Scientist: The target is a GTP-binding protein from the Asgard group of archaea, and the sequence here may be just one domain of it. The binder is a minibinder of 64 residues, changed a few positions at a time.
Target sequence: MSYKILEFNIAIVGPRDAGKTKLFPEIRDKKKTEREVILSEVESDVHLKLQRIHTPFDKDSIDFSEFDGIIGVYDATSIDTYEELKESLLSIKHEMEKKPLFIVGNKLNPGEPCATENTVTTDIGYNKVIFCMSEYKSRKEFEIRLRWFAADLVRRLER
Starting binder sequence: MMSIEELKEKIIKLVKEKNFSKAITELQDVNEKLAFELFLAIYDSDTLEEKIEKAKEVLKKLEQ

Predicted starting complex, target first:
Amino acid sequence: MSYKILEFNIAIVGPRDAGKTKLFPEIRDKKKTEREVILSEVESDVHLKLQRIHTPFDKDSIDFSEFDGIIGVYDATSIDTYEELKESLLSIKHEMEKKPLFIVGNKLNPGEPCATENTVTTDIGYNKVIFCMSEYKSRKEFEIRLRWFAADLVRRLER
Amino acid sequence: MMSIEELKEKIIKLVKEKNFSKAITELQDVNEKLAFELFLAIYDSDTLEEKIEKAKEVLKKLEQ
């Protein structure tokens, strides 16, 4: 069976200690790498070309138009990381609104999470945000919603 | 045990509350193809009212 191979450039954005490498171990020793997502529903083999971008960033030094999608990561037990991610994403709102956006509250430790889906959706003002509160003990929900993000990338090509 | 009508009502309530991810996940446990359609219907819509209307259209395909 030969699925259509699709490649997308993806910015993984977030504070240094938000746990981006817990969600994408393949970037541990590299700024750039790849994640494969098989979408049998649309017969596609999606290759996400990942680039890690730490917040805060100088928006003039990074061309976000080069990315097909954005994944934002914050530490769900640290409101400061969420506020930093939020401020950084809003600084590029015009580019952010043009492409799929997946925001992950990474729950690295036990405790009450900060900034849930309703908070994130309200703050970003963007009704098309895919959100996940990712638990340390299980990445099942994260993997499911990563597939939604990949599907959104594929759908936009067909438009 | 939740009936099909109770499931539809739960999903529509979640959409009205802007809890889109949970609304889609609830349907995913029952019908993955329709959950994918629900995702697209919600994410292609610009207003909450449109999202609710399209979600109802997708849920009509959910048969016993």
Which part of the target is the site?

Colleague: Mostly a helical face. The target's Glu117, Asn118, Glu141, Ile144, Arg145, Trp148, Ala151, Asp152, Arg155 and Arg156 lie in helices, Ile130 in a strand, and Glu41, Lys128 and Val129 in loops. So greasy residues, Trp148 the largest, sit among many charged ones. Each verdict I give condenses how a structure prediction model sees the interface; none is a laboratory result, and whether any design really binds is unknown. The starting design has no settled predicted placement on the target.

Scientist: Trial 1 starts from that design, the first incumbent, meaning the best so far. It has leucine in place of Ile12 in helix 1, tyrosine in place of Ile24 in helix 2 and phenylalanine in place of Leu40 in helix 3. Does this variant bind more tightly than the incumbent?

Colleague: Yes, far more tightly, by prediction, so all three mutations carry forward. The binder's Tyr24 now packs against the target's Trp148, and Phe40 packs against Trp148, Ala151, Asp152 and Arg155. Leu12 has no steady contact. The old side chains offer no contacts for comparison. Perhaps the two aromatic rings give Trp148 more surface to pack against, but the three mutations are not separated.

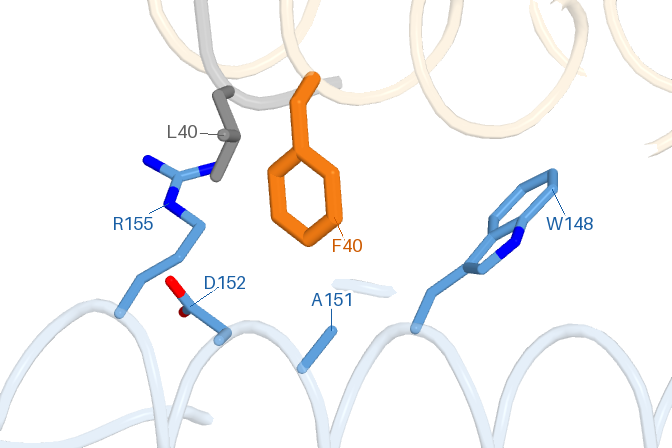
Phenylalanine in place of Leu40 (new side chain orange, old one gray), with the target's Trp148, Ala151, Asp152 and Arg155 in blue. Throughout, dashed lines are the polar contacts of just the one model drawn; the discussion ignores those that don't recur across predictions.

Scientist: Trial 2 puts asparagine in place of Asp29 in helix 2 and, in helix 3, valine in place of Ala35, tryptophan in place of Phe39 and asparagine in place of Asp44. Is this a gain-of-affinity combination?

Colleague: No, it is predicted to reduce affinity greatly, and the incumbent stays. Trp39 still packs on the target's Ile130 and Trp148, as Phe39 does. Position 29 has no steady contact either way, and position 35 only grazes Trp148. The clearer change is at 44: Asp44 forms salt bridges with Lys128 and Arg155, while Asn44 merely packs on Arg155. Phe40 also loses Asp152. Losing a negative charge between two positive residues probably hurts.

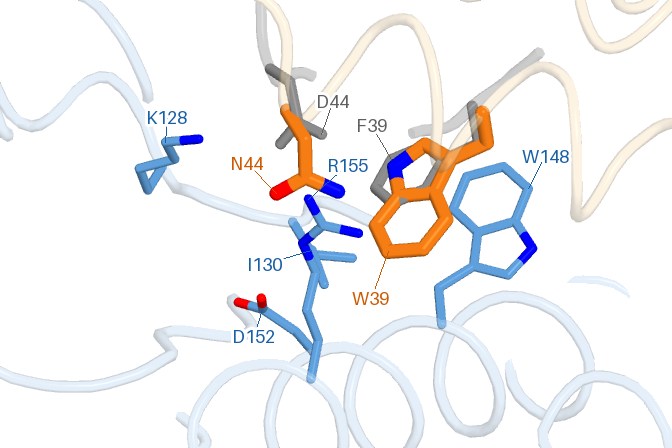
Tryptophan in place of Phe39 and asparagine in place of Asp44, near the target's Lys128, Ile130, Trp148, Asp152 and Arg155.

Scientist: Trial 3 has tyrosine in place of Ser21, glutamine in place of Asp29, tyrosine in place of Phe39 and tryptophan in place of Tyr43. Does it represent an improvement in binding?

Colleague: No, a large regression in the model's view, and the incumbent stays. The prediction finds no dependable placement, so there are no new contacts to read. At stake are Ser21's hydrogen bond to the target's Glu117, Phe39's packing on Ile130 and Trp148, and several contacts of Tyr43: a backbone hydrogen bond to Lys128, a hydrogen bond to Asp152, and packing on Lys128, Ile130 and Asp152. Tryptophan lacks tyrosine's hydroxyl, which may matter beside Asp152.

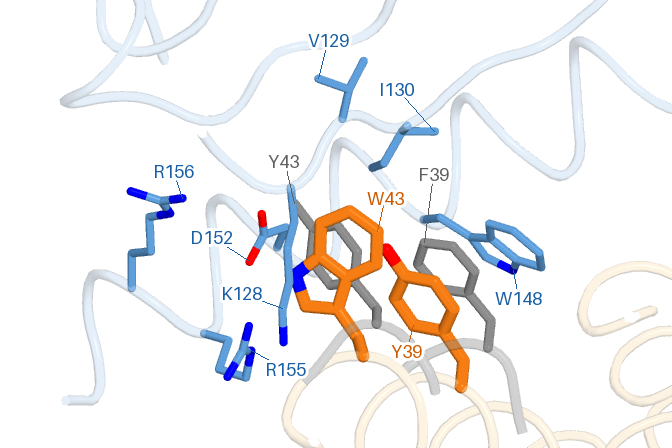
Tryptophan in place of Tyr43 and tyrosine in place of Phe39, near the target's Lys128, Ile130, Trp148, Asp152 and Arg156.

Scientist: Trial 4 touches only helix 3, with asparagine in place of Phe39 and methionine in place of Tyr43. Harmful or helpful to the complex?

Colleague: Harmful, and strongly so, according to the prediction; neither mutation is kept. The binding pose is lost again. Phe39 normally covers the target's Ile130 and Trp148, and a small polar asparagine is likely a poor substitute there. Methionine is greasy but has neither the ring nor the hydroxyl of Tyr43. The pair changes together, so the blame can't be divided.

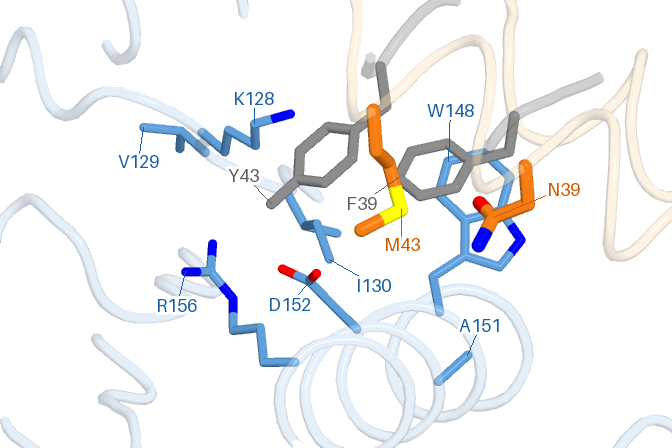
Methionine in place of Tyr43 and asparagine in place of Phe39, near the target's Lys128, Ile130, Trp148 and Asp152.

Scientist: Trial 5 has alanine in place of Ser21, arginine in place of both Phe36 and Phe39, and valine in place of Phe40. Where does it stand relative to the incumbent?

Colleague: Far behind it, as modelled, so the incumbent stands. In the incumbent, Phe36 packs on the target's Glu41, Trp148 and Ala151, next to the surfaces covered by Phe39 and Phe40. The variant has no reliable pose. Two charged arginines are probably costly where aromatic rings pack against greasy residues, though the other two mutations may contribute.

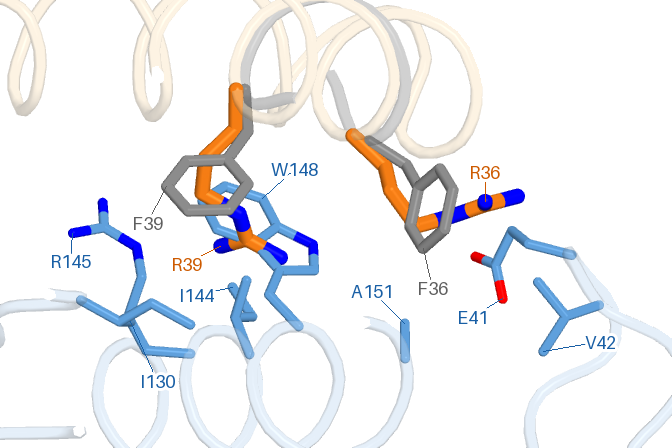
Arginine in place of Phe39 and Phe36, laid onto the earlier design's pose, near the target's Glu41, Ile130, Trp148 and Ala151.

Scientist: Trial 6 stays in helix 3: methionine in place of Phe36, tyrosine in place of Phe39, tryptophan in place of Phe40 and serine in place of Asp44. Does it bind more tightly than the incumbent?

Colleague: No, far less tightly, the model suggests, and the incumbent stays. The three phenylalanines and Asp44 account for much of the helix's contact with the target, and all four change at once. No trustworthy arrangement remains. Serine has no charge, so it cannot replace Asp44's salt bridges to Lys128 and Arg155; that is one likely cost among several.

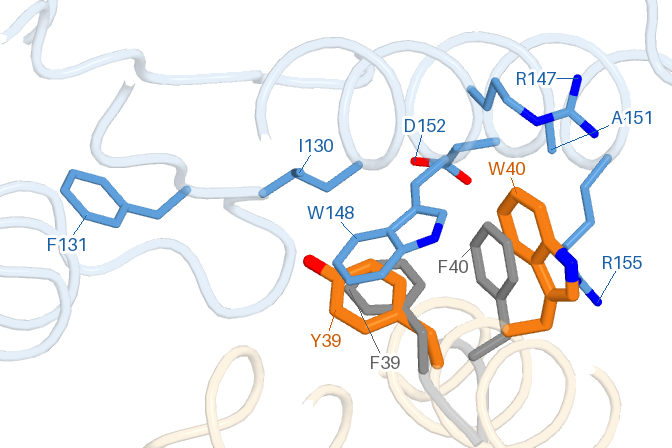
Tryptophan in place of Phe40 and tyrosine in place of Phe39, near the target's Ile130, Trp148, Ala151, Asp152 and Arg155.

Scientist: Trial 7 has threonine in place of Asp29, glycine in place of Ala35 and tyrosine in place of Phe36. Does affinity improve?

Colleague: No, the prediction has it falling sharply, and nothing carries over. Asp29 makes no steady contact and Ala35 only brushes Trp148, so Phe36, packed on the target's Glu41, Trp148 and Ala151, has the most to lose. Tyrosine keeps the ring but adds a polar hydroxyl, which may sit poorly there. That is tentative, since the variant has no clear pose.

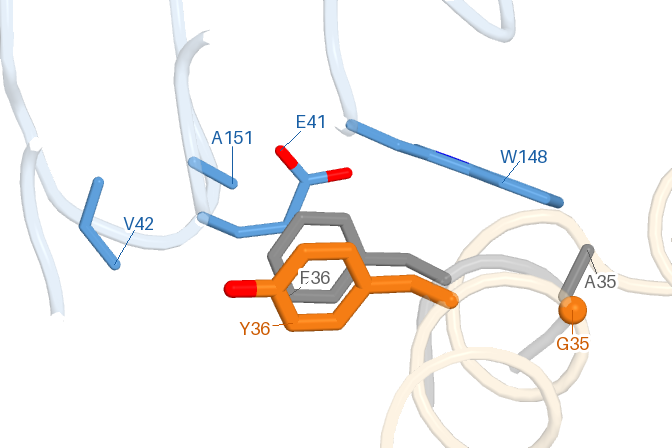
Tyrosine in place of Phe36 and glycine in place of Ala35, near the target's Glu41, Trp148 and Ala151.

Scientist: Trial 8 has serine in place of Thr25 in helix 2, leucine in place of both Phe36 and Phe39, and phenylalanine in place of Tyr43. Is it an improvement?

Colleague: No, a large predicted regression; the incumbent holds. Thr25 hydrogen-bonds to the target's Glu141, and the other three positions supply packing on and around Trp148. The model no longer places the binder with confidence. Phenylalanine keeps the ring of Tyr43 but cannot make its side-chain hydrogen bond to Asp152, a plausible part of the loss.

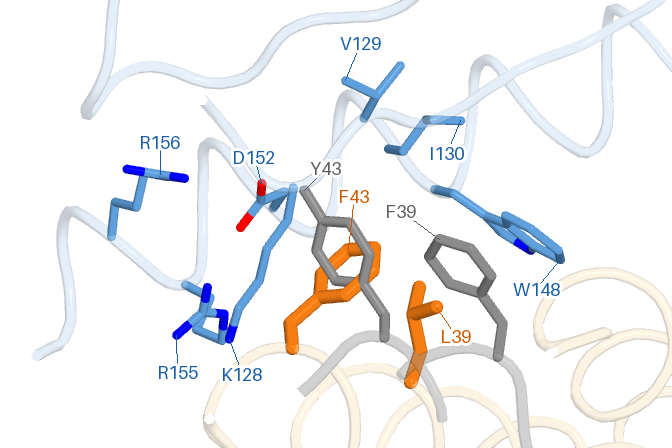
Phenylalanine in place of Tyr43 and leucine in place of Phe39, near the target's Lys128, Ile130, Trp148 and Asp152.

Scientist: Trial 9 has tryptophan in place of Ala35, leucine in place of Phe36 and Phe39, and lysine in place of Tyr43. Helpful or harmful?

Colleague: Harmful, by a wide margin in the prediction, and the incumbent stays. Ala35 is small and lightly touches the target's Trp148; tryptophan is far bulkier and may not fit. The variant also gives up the rings at 36, 39 and 43, and its pose is unsettled, so the size problem is only one candidate.

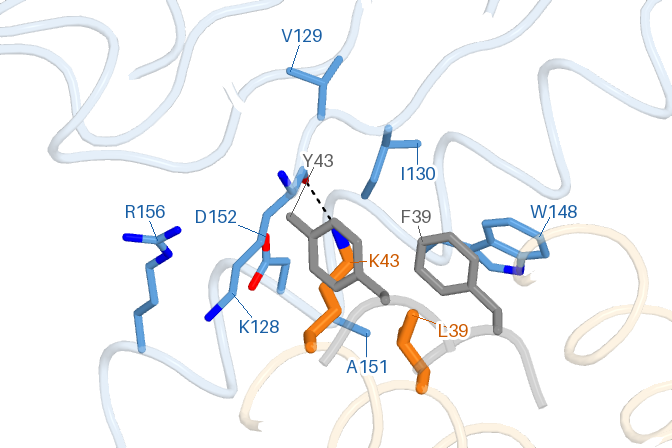
Lysine in place of Tyr43 and leucine in place of Phe39, near the target's Lys128, Ile130, Trp148 and Asp152.

Scientist: Trial 10 has methionine in place of Phe39, tryptophan in place of Tyr43 and serine in place of Asp44. Where does it stand?

Colleague: Well behind the incumbent, on the computed view, so none of it is kept. Phe39's packing on Ile130 and Trp148, Tyr43's contacts with Lys128, Ile130 and Asp152, and Asp44's salt bridges are all put at risk together, and no firm pose survives. Serine's missing charge is again a reasonable suspect, but not an isolated one.

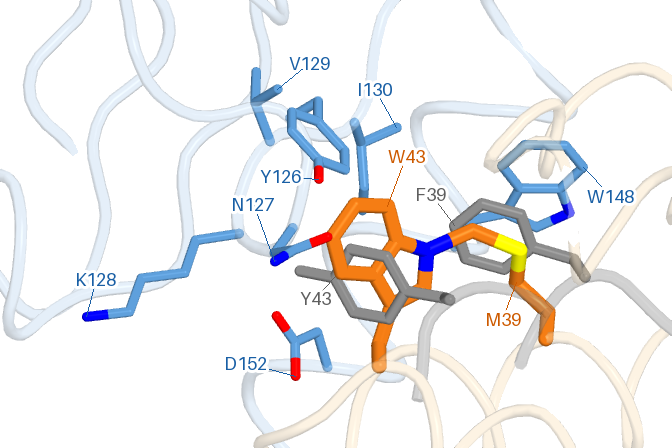
Tryptophan in place of Tyr43 and methionine in place of Phe39, near the target's Lys128, Ile130, Trp148 and Asp152.

Scientist: Trial 11 has serine in place of Thr25 and alanine in place of Ser45, which lies in the loop after helix 3. Does it bind more tightly?

Colleague: Yes, more tightly, the model predicts, and both mutations join the incumbent. Thr25 hydrogen-bonds to the target's Glu141; Ser25 does so to both Glu141 and Arg145. Ser45 has no steady contact, and Ala45 just grazes Asn127. Serine keeps the hydroxyl with less bulk, which may let it serve both partners, though the two mutations arrive together.

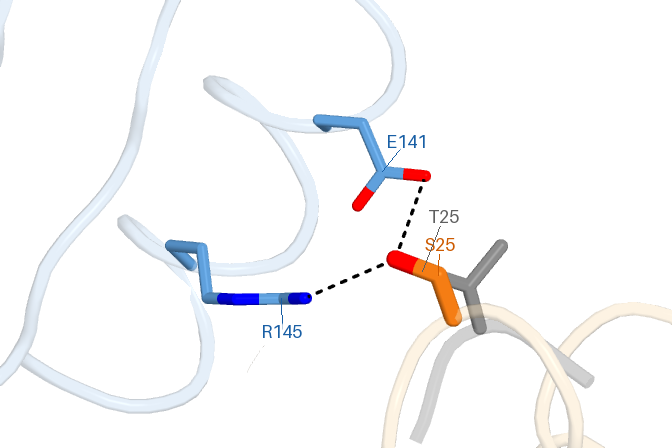
Serine in place of Thr25, near the target's Glu141 and Arg145.

Scientist: Trial 12 has lysine in place of Phe20, glutamate in place of Gln28, aspartate in place of Phe40 and asparagine in place of Ala45. Is this a gain of affinity?

Colleague: No, affinity is predicted to drop a great deal, and the incumbent stays. Yet there are new contacts: Lys20 makes a backbone hydrogen bond to the target's Glu117, Glu28 a salt bridge with Arg145, and Asp40 salt bridges with Lys128 and Arg155. Asn45 still makes only light contact. Against that, the pose shifts, Gln28's hydrogen bond to Glu141 goes, and Tyr43 loses its hydrogen bonds to Lys128 and Asp152. Asp40 also sits close to the like-charged Asp152, which probably offsets some of the gain.

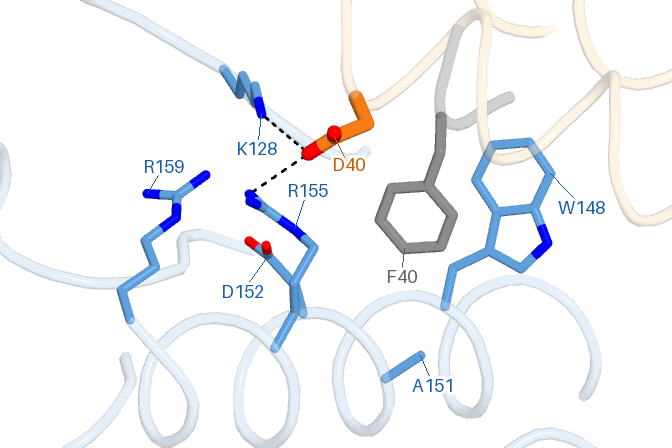
Aspartate in place of Phe40, near the target's Lys128, Trp148, Ala151, Asp152 and Arg155.

Scientist: Trial 13 has leucine in place of Phe36 and tryptophan in place of Phe39. An improvement?

Colleague: No, a large regression as predicted, with the incumbent unchanged. Phe36 packs on the target's Glu41, Trp148 and Ala151, and Phe39 on Ile130 and Trp148. Both replacements are greasy too, so polarity doesn't explain the loss of a confident pose. Shape or size may, but the contacts don't settle it.

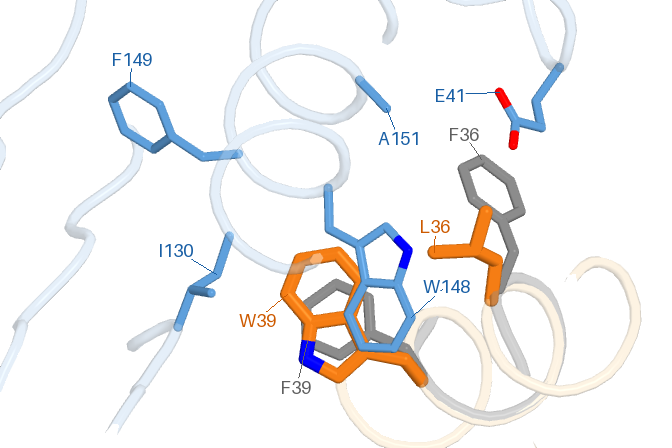
Leucine in place of Phe36 and tryptophan in place of Phe39, laid onto the earlier design's pose, near the target's Glu41, Ile130, Trp148 and Ala151.

Scientist: Trial 14 has alanine in place of Ser25, leucine in place of Gln28, isoleucine in place of Phe39 and histidine in place of Phe40. Harmful or helpful?

Colleague: Harmful, with a large predicted loss; the incumbent stays. Ser25 and Gln28 each hydrogen-bond to the target's Glu141 and Arg145. Alanine and leucine have no polar side-chain group to do that, which likely costs something. The rings at 39 and 40 change as well, and the pose can't be relied on, so the shares are unknown.

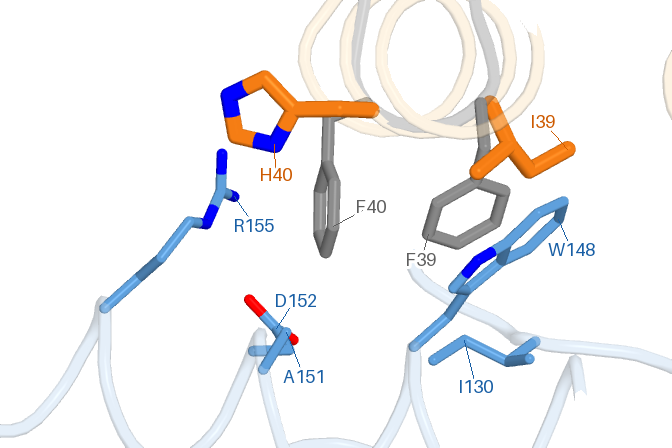
Histidine in place of Phe40 and isoleucine in place of Phe39, laid onto the earlier design's pose, near the target's Ile130, Trp148, Ala151, Asp152 and Arg155.

Scientist: Trial 15 has arginine in place of Tyr24, glutamate in place of Gln28, tryptophan in place of Phe39 and glutamate in place of Asp44. Where does it stand?

Colleague: Far behind the incumbent, in the model's estimate, and not adopted. Tyr24 packs on the target's Arg145 and Trp148, so arginine there would bring like charges together, a probable penalty. Glutamate keeps the negative charge of Asp44, which in the incumbent pairs with Arg155, but that doesn't rescue the combination. Its pose is uncertain.

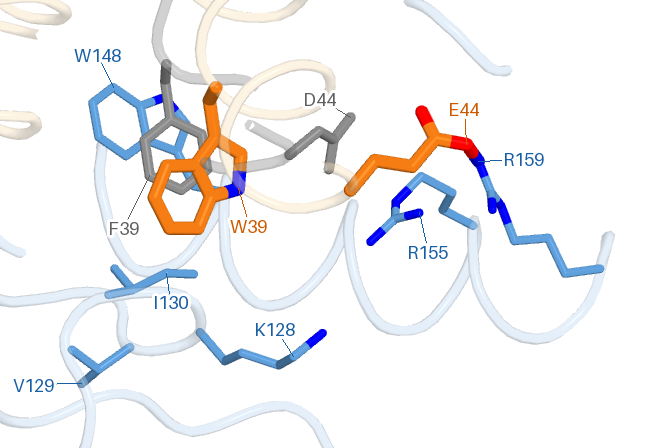
Tryptophan in place of Phe39 and glutamate in place of Asp44, near the target's Lys128, Ile130, Trp148 and Arg155.

Scientist: Trial 16 has glutamate in place of Asp29, leucine in place of Glu32, tyrosine in place of Phe39 and threonine in place of Asp46. Does it bind more tightly?

Colleague: No, much less tightly, by prediction, and the incumbent remains. Asp29, Glu32 and Asp46 only skim the target's Lys140, Ile144 and Asn127. Phe39 is the one with substantial packing, on Ile130 and Trp148, so tyrosine's added polarity there is a fair suspect. Without a stable pose, it stays a suspicion.

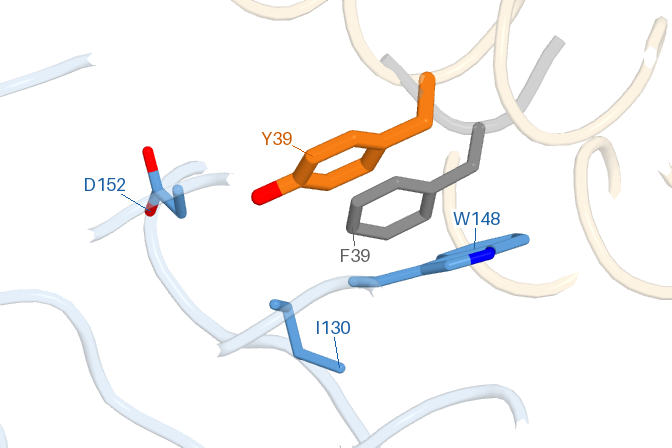
Tyrosine in place of Phe39, near the target's Ile130, Trp148 and Asp152.

Scientist: Trial 17 has asparagine in place of Gln28, lysine in place of Asp29, leucine in place of Glu32 and glycine in place of Ala35. Does affinity improve?

Colleague: Yes, it is predicted to improve, and all four mutations carry forward. Leu32 packs on the target's Ile144, which Glu32 only skims; a greasy side chain plausibly suits that neighbor better than a charged one. Asn28 keeps the hydrogen bond to Glu141 and packs on Ile144 and Trp148, but gives up Arg145. Ser21 changes its hydrogen bond from Glu117 to Arg145. Lys29 has no steady contact, and Gly35 still barely meets Trp148. No single mutation can claim the gain.

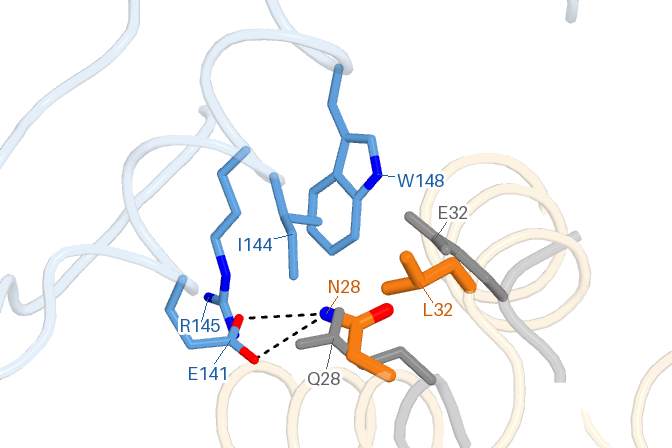
Asparagine in place of Gln28 and leucine in place of Glu32, near the target's Glu141, Ile144, Arg145 and Trp148.

Scientist: Trial 18 has methionine in place of Lys18, in a loop, and histidine in place of Phe36. Is it an improvement?

Colleague: Neither better nor worse, as computed, so the incumbent stays. Position 18 skims the target's Asn118 before and after. His36 still packs on Trp148 but loses Glu41 and Ala151, while Tyr43 gains packing on Val129. Histidine's ring is smaller and more polar, which may explain the narrower contact; the gain at Tyr43 may balance it.

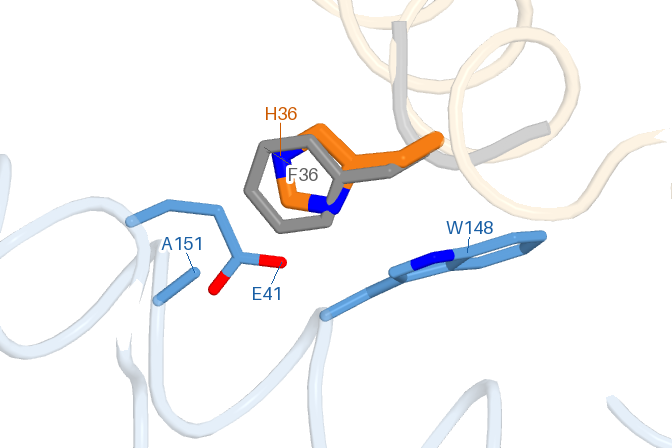
Histidine in place of Phe36, near the target's Glu41, Trp148 and Ala151.

Scientist: Which design is the overall best, then?

Colleague: The one from trial 17, predicted to be far better than the start, with a confident interface.
Best binder sequence: MMSIEELKEKILKLVKEKNFSKAYSELNKVNLKLGFELFFAIYDADTLEEKIEKAKEVLKKLEQ

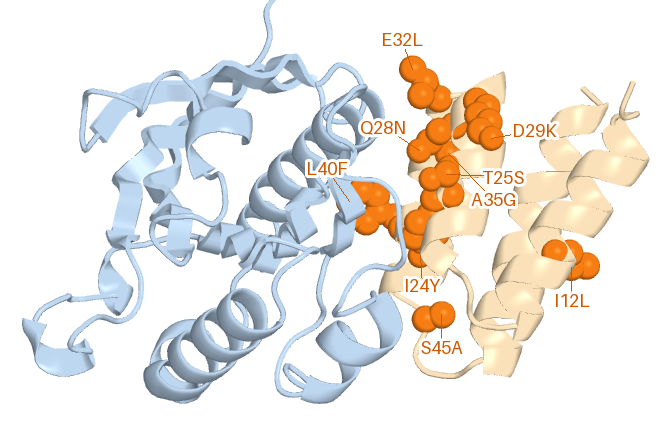
The whole complex of the best design, target pale blue and binder pale orange, with side chains that differ from the start as orange spheres.

Scientist: What does this target want from a binder?

Colleague: The predictions favor an aromatic face on helix 3. Phe36, Phe39 and Phe40 cover the target's Trp148 and its neighbors Ile130 and Ala151. No replacement at 39 does well, whether polar, charged, aliphatic or another aromatic, though each comes with other mutations. At 36, histidine holds level in company with a change at 18; the other replacements tried sit in losing combinations. At 40, phenylalanine arrives with a large gain, while valine, tryptophan, aspartate and histidine all appear in losing sets.

Next to that face, they favor tyrosine at 43, with a ring for packing and a hydroxyl near Asp152, and aspartate at 44, facing Arg155. Neutral replacements at 44 fare badly, and so does the set with glutamate, so charge alone may not be enough.

On helix 2, they favor Tyr24 against Trp148 and Arg145, with small polar side chains at 21, 25 and 28 for hydrogen bonds around Glu117, Glu141 and Arg145. Leucine at 32 seems to suit Ile144, although it also appears in a losing set. Position 35 is best kept small.

What to avoid is charge within the aromatic face, a positive residue at 24 beside Arg145, and bulk at 35. Most of these mutations are tested in groups, so each lesson is a lean rather than a proof.